A tryptophan on a β-strand, flanked by lysines and lying near a pair of helices, distinguishes this site on the catalytic subunit of bacterial molybdopterin synthase. The binder is a nanobody, and both chains are numbered sequentially, without an antibody scheme. All complexes are models, and every binding outcome is predicted from them rather than measured.

Target sequence: MYLTKEKINLDEILRGFDFGSGKNGSVIIFTGIVRGDEVKSGEFVESIFYDAYEQMAEREIEKIKNEARSKFPIDGILIRHRIGNVGVGEISFVVVVSSAHREEGFRAIQFIIDEVKSKVPIWKKEILSNGKTIWR

Starting nanobody: QVQLQESGGGLVQAGGSLRLSCAGSGRTSSINRMAWFRQAPGKEREFVSSITLSDGRTVYRDSVKGRFTIARDNAANAVYLQMNSLKPEDTAVYYCAAGRNMQDLNYWGQGTQVTVSS

Predicted complex (target, then binder):
Amino acid sequence: MYLTKEKINLDEILRGFDFGSGKNGSVIIFTGIVRGDEVKSGEFVESIFYDAYEQMAEREIEKIKNEARSKFPIDGILIRHRIGNVGVGEISFVVVVSSAHREEGFRAIQFIIDEVKSKVPIWKKEILSNGKTIWR
Amino acid sequence: QVQLQESGGGLVQAGGSLRLSCAGSGRTSSINRMAWFRQAPGKEREFVSSITLSDGRTVYRDSVKGRFTIARDNAANAVYLQMNSLKPEDTAVYYCAAGRNMQDLNYWGQGTQVTVSS
């Protein structure tokens, strides 16, 4: 499962990640973290609500993972995206890629991140410090 | 700024068809993803379909696949949703959204009502 309502704990993810059988020389980790941007004077993002068509999102992420594995000579792939309310400073999105060399890892992880953000039916609503909400 | 206006909603009998339109105005150069969402009374807003403007790739909610078709008209700055074989459960307010990608849908329309009677 790629989607979770639970807080993402990077330490737990990395403990469970298979760094490989001695064939991998690189592990690249991306974390997307919710920022507390000022939307306009005195109004700041306090949290983001991530909504999703969960069954479709899981299928689309699986397709992206499989496509990445076919396009790039990589080994391990971990993808997690949080849904529900995510506070400023919390992790919303994690991708981990292992590979023999870092170059294919960088290309693969960028491909995965871009495809998830572009094509997966996950969308968001910003919740502001004054209680207003904005669909993004 | 981009403004989106939906049209084409209305009342139709089950099995009928409707074509929704979403017209964009303003500075549309940063838009590469357009999507339709719907919200029935008392329910959460849900994804229906999306299209990538640069390559025409489409995605559909399973319950509408084969019945609904999303299409773009880049010359008209418009996106259409052809809805065939409509069912009462398709009754909702339909919203058009647009942005750089699915996690960056900065522009939303006001919505158009679709009502499917049995």

The binder's framework residues Phe37 and Phe47 rest against that tryptophan, target Trp123, while its CDR3 loop runs along target residues Lys117 to Lys124. Each variant is built from and compared with the reference, the best design up to that point.

## Variant 1

Combining R57W in CDR2 with M102R in CDR3 is strongly disfavored by the calculation. In the reference, binder Arg57 lies against target Lys119, and Met102 forms a backbone hydrogen bond with target Lys117. The variant cannot be placed reliably, so neither change can be singled out.

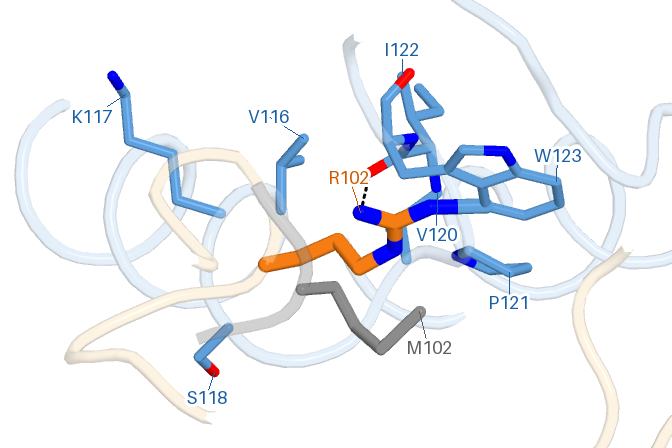
M102R near target Lys117, Ser118 and Pro121, with the old side chain gray, the new one orange and the target blue. Dashes in these pictures mark polar contacts in a single prediction; the text counts only contacts that most of the models share.

## Variant 2

With Q103H and L105D, both in CDR3, computed binding drops sharply. Binder Gln103 hydrogen-bonds to target His81, contacts Ile122 and makes a backbone-mediated bond with Lys124, whereas Leu105 only grazes target Trp135 and Arg136. No dependable complex emerges, perhaps because histidine cannot reproduce the glutamine's bonding.

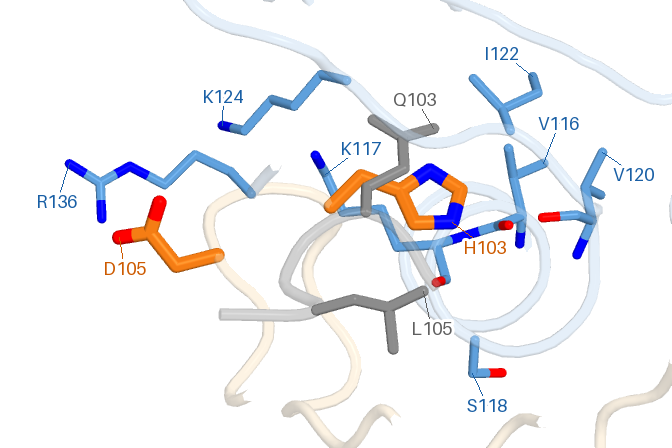
Q103H and L105D beside target Lys117, Ile122, Lys124 and Arg136.

## Variant 3

R33F in CDR1 and D104V in CDR3 together score about level with the reference. Phenylalanine gives up the arginine's hydrogen bond to the target Ser118 backbone and its contact with Lys119. Binder position 104 remains at the fringe of target Arg136. The arginine's bond appears dispensable, although shifts in packing elsewhere may compensate.

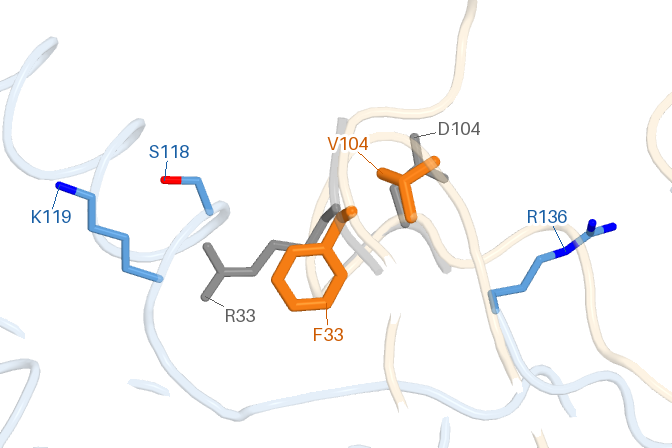
R33F and D104V with target Ser118, Lys119 and Arg136.

## Variant 4

Q103N alone is predicted to bind far more weakly. Asparagine keeps the amide but is one methylene shorter, and the model no longer settles on a binding mode. The glutamine's reach toward target His81 therefore seems to matter as well as its polarity.

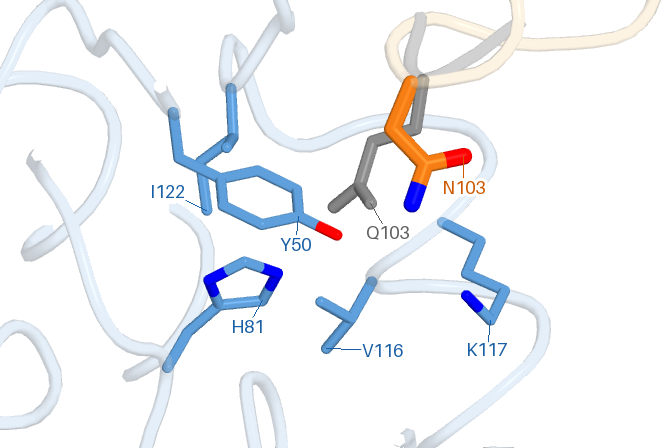
Q103N among target Tyr50, His81 and Ile122.

## Variant 5

The pair R57I and L105R scores below the reference. Binder Ile57 makes no persistent contact, and Arg105 brings a positive charge close to target Arg136. Binder Gln103 also loses its bonds to target His81 and Lys124, suggesting that repulsion may displace CDR3.

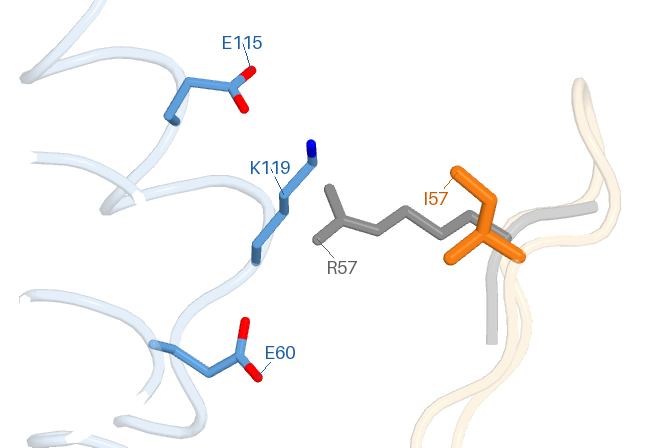
R57I near target Glu60, Glu115 and Lys119.

## Variant 6

D104S with L105E is markedly inferior by the score. Both original CDR3 residues only skim target Arg136. Glutamate might be expected to pair with that arginine, yet no reliable complex forms in the model, and the old contacts do not explain why.

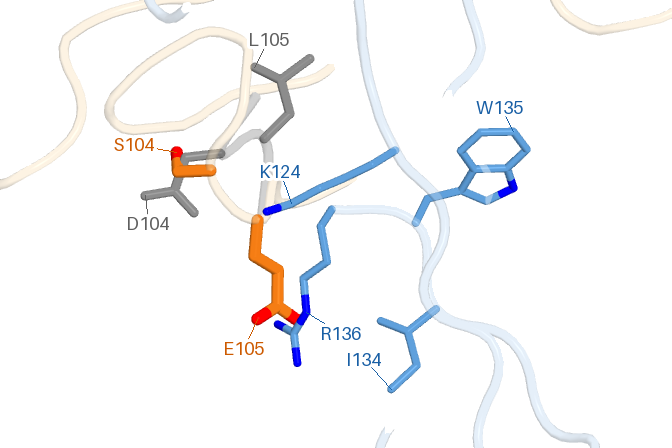
L105E and D104S, overlaid on the reference pose, near target Lys124, Trp135 and Arg136.

## Variant 7

Computed binding goes down with N101S and L105I in CDR3. Isoleucine gains contact with target Arg136, but the small serine largely loses the asparagine's packing against target Lys117 and Ser118. Neighboring binder Met102 loses its backbone bond to Lys117, so the loop probably sits less snugly.

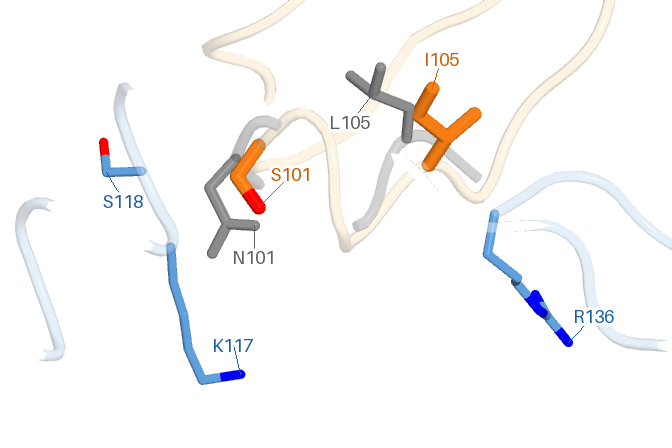
N101S and L105I with target Lys117, Ser118 and Arg136.

## Variant 8

R57H is predicted to bind more tightly and becomes the reference. Histidine keeps the contact with target Lys119 but is mostly uncharged, which plausibly relieves repulsion between arginine and lysine. Binder Asp62 also gains contact with target Tyr53.

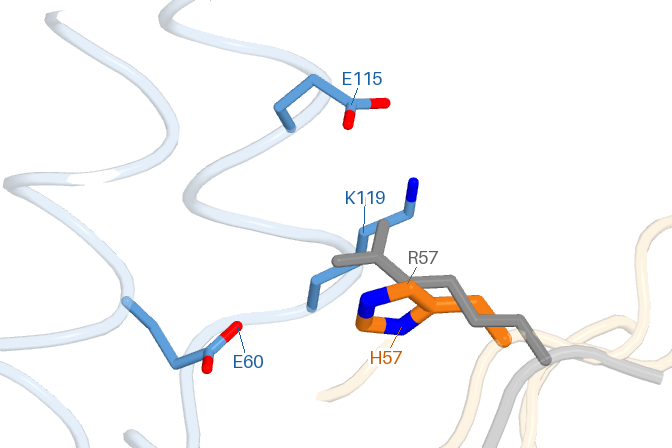
R57H beside target Lys119, Glu60 and Glu115.

## Variant 9

Adding R33L and the CDR3 change N106Y is favored by the calculation, and both are carried forward. Leucine gives up hydrogen bonding to the backbone of target Ser118 and Lys119, but removes another positive charge near that lysine. Tyrosine lies against target Arg136, which asparagine scarcely reached. Aromatic rings suit arginine's flat guanidinium group, although either change could account for the gain.

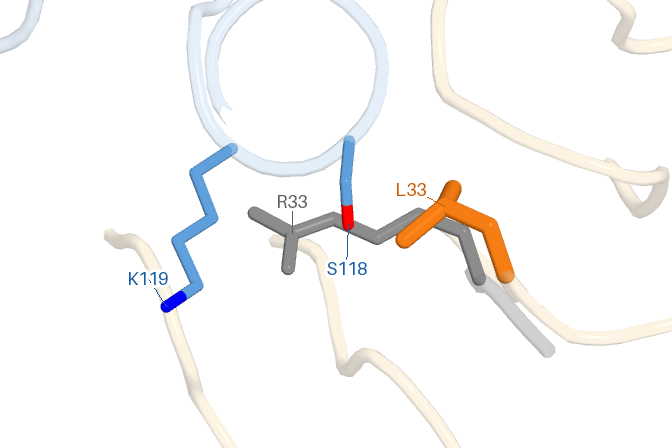
R33L near target Ser118 and Lys119.

## Variant 10

The variant carrying D55Y in CDR2 and N101W is predicted to bind more weakly. Binder Asp55 forms a salt bridge with target Lys119, which tyrosine replaces with a hydrogen bond. Tryptophan keeps the contacts with target Lys117 and Ser118 and adds Asp114. The lost charge pair may outweigh the added surface.

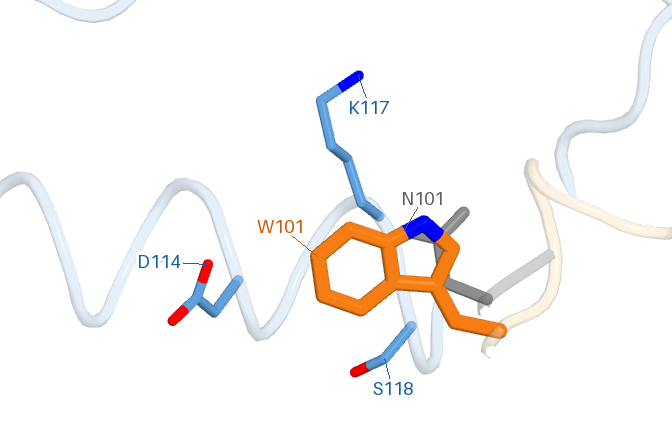
N101W against target Asp114, Lys117 and Ser118.

## Variant 11

H57G and V59W, both in CDR2, score above the reference and are retained. Glycine lets go of target Lys119. Where binder Val59 touched only target Met56, tryptophan spans Met56, Glu60 and Lys119 and hydrogen-bonds to Glu60. The indole offers both a broad nonpolar face and an NH donor, and glycine may make room for it, though their contributions are not separated.

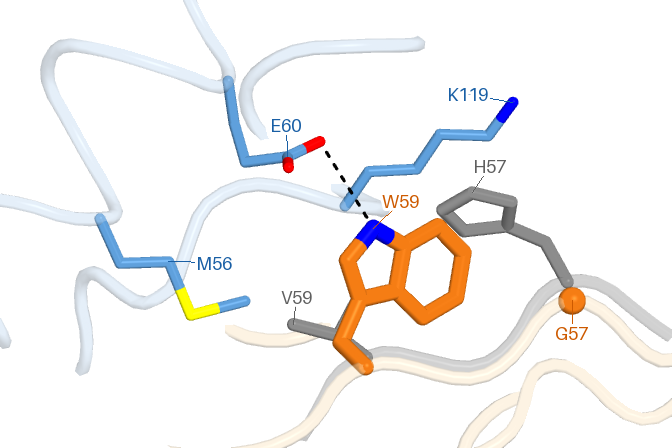
V59W and H57G with target Met56, Glu60 and Lys119.

## Variant 12

Computed binding falls steeply with M102H and Q103E. Histidine exchanges the backbone bond to target Lys117 for one to Ser118 and contacts Lys119 through Pro121. Glutamate still bonds to target His81 and adds a salt bridge to Lys117, but the Lys124 bond disappears, as does the bond from binder Trp59 to target Glu60. The new interactions apparently come at the expense of the original fit.

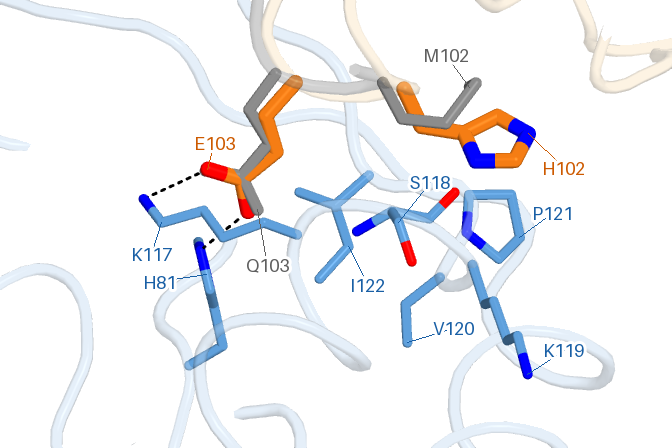
M102H and Q103E among target His81, Lys117, Ser118 and Pro121.

## Variant 13

N101G with L105Y scores far below the reference. Glycine nearly abandons target Lys117 and Ser118. In the current reference, binder Leu105 lies against target Arg136 and shares a backbone hydrogen bond with it; tyrosine keeps only the packing. Binder Gln103 and Phe47 lose contacts too, suggesting a wider shift.

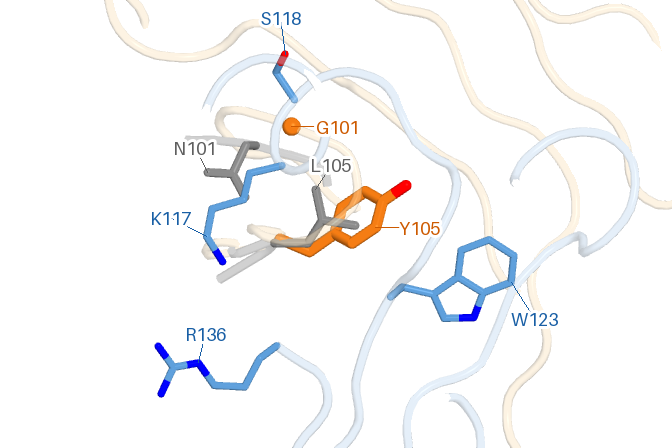
L105Y and N101G near target Lys117, Ser118, Trp123 and Arg136.

## Variant 14

The calculation heavily disfavors L105H combined with Y106N. Histidine contacts target Trp123 and Arg136 and bonds to the latter's backbone, but the bond between the two backbones is gone. Reverting binder position 106 to asparagine removes the ring from Arg136, a loss that probably contributes.

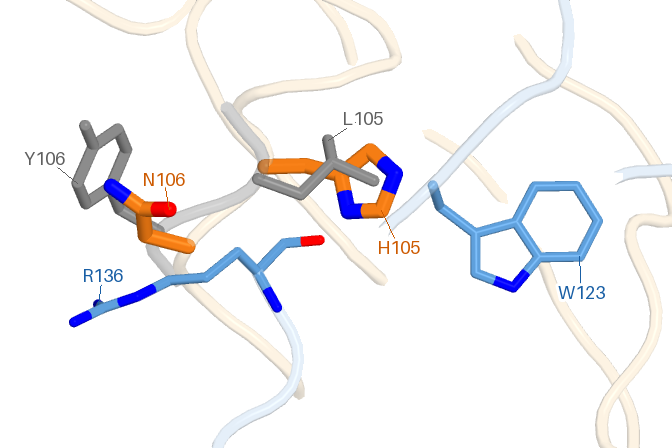
L105H and Y106N beside target Trp123 and Arg136.

## Variant 15

Q103K together with L105Y is predicted to bind much more weakly. The changes replace the binder residues that bond to target His81, Lys124 and Arg136, and no trustworthy pose results. Lysine may be poorly suited to a surface already bearing target Lys117, but the tyrosine could also be responsible.

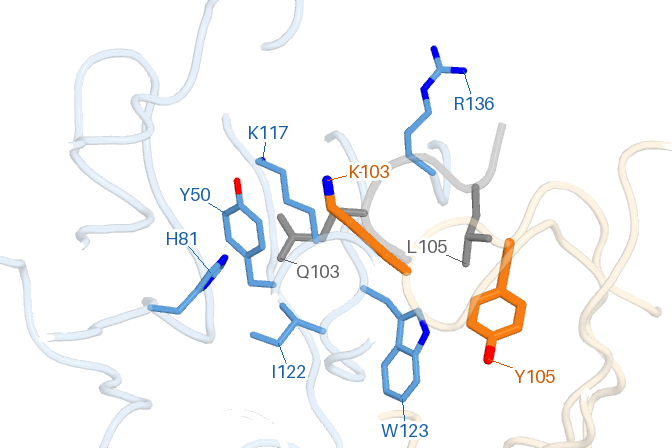
Q103K and L105Y with target His81, Lys117, Trp123 and Arg136.

## Variant 16

L105V by itself is inferior by the score. Valine still touches target Arg136, but the backbone bond is lost, as is the contact between binder Tyr106 and that arginine. Leucine's shape thus seems to help position this stretch of CDR3.

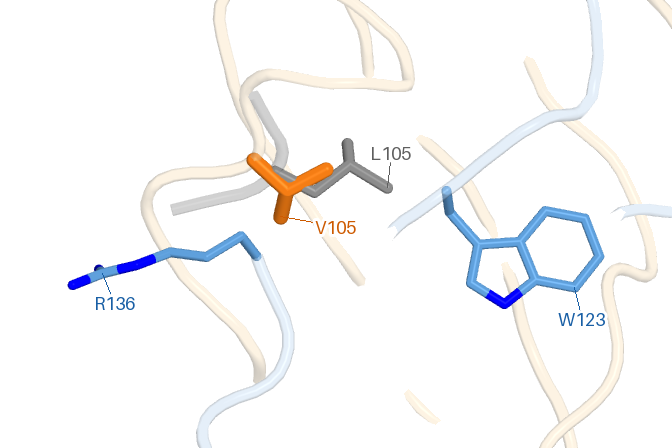
L105V near target Trp123 and Arg136.

## The resulting design

Variant 11 is the best overall. It differs from the start by R33L, R57G, V59W and N106Y, and is predicted to bind far more tightly, with a confidently modeled interface.

Final sequence: QVQLQESGGGLVQAGGSLRLSCAGSGRTSSINLMAWFRQAPGKEREFVSSITLSDGGTWYRDSVKGRFTIARDNAANAVYLQMNSLKPEDTAVYYCAAGRNMQDLYYWGQGTQVTVSS

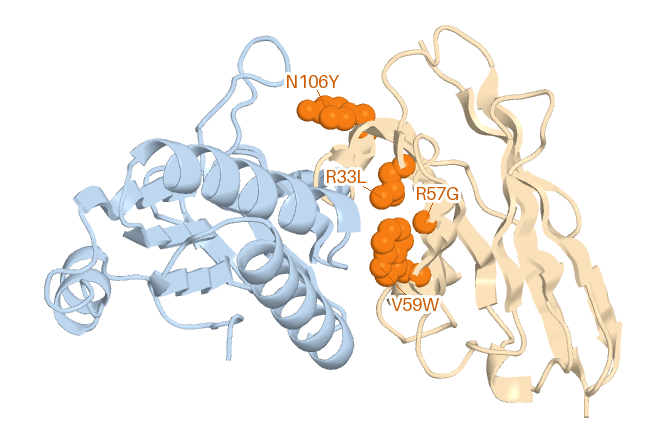
The final complex, with the target pale blue, the binder pale orange and the changed side chains as orange spheres.

The predictions favor an aromatic framework surface, with binder Phe37 and Phe47 against target Trp123 and Trp108 against Trp135, alongside Asp62 engaging target Tyr53 and Arg59. These positions were never varied, so their importance is inferred from contacts.

In CDR3, the calculation prefers glutamine at 103 for its reach to target His81, Asn101 and Met102 along target Lys117 and Ser118, and leucine at 105 with tyrosine at 106 against target Arg136. In CDR2, it favors tryptophan at 59 across target Met56 and Glu60, paired with glycine at 57, and an acidic residue at 55 facing target Lys119.

The predictions argue against positive charge beside target Lys119 or Arg136, against shortening binder Gln103 or Leu105, and against gaining side-chain contacts at the cost of CDR3's backbone hydrogen bonds.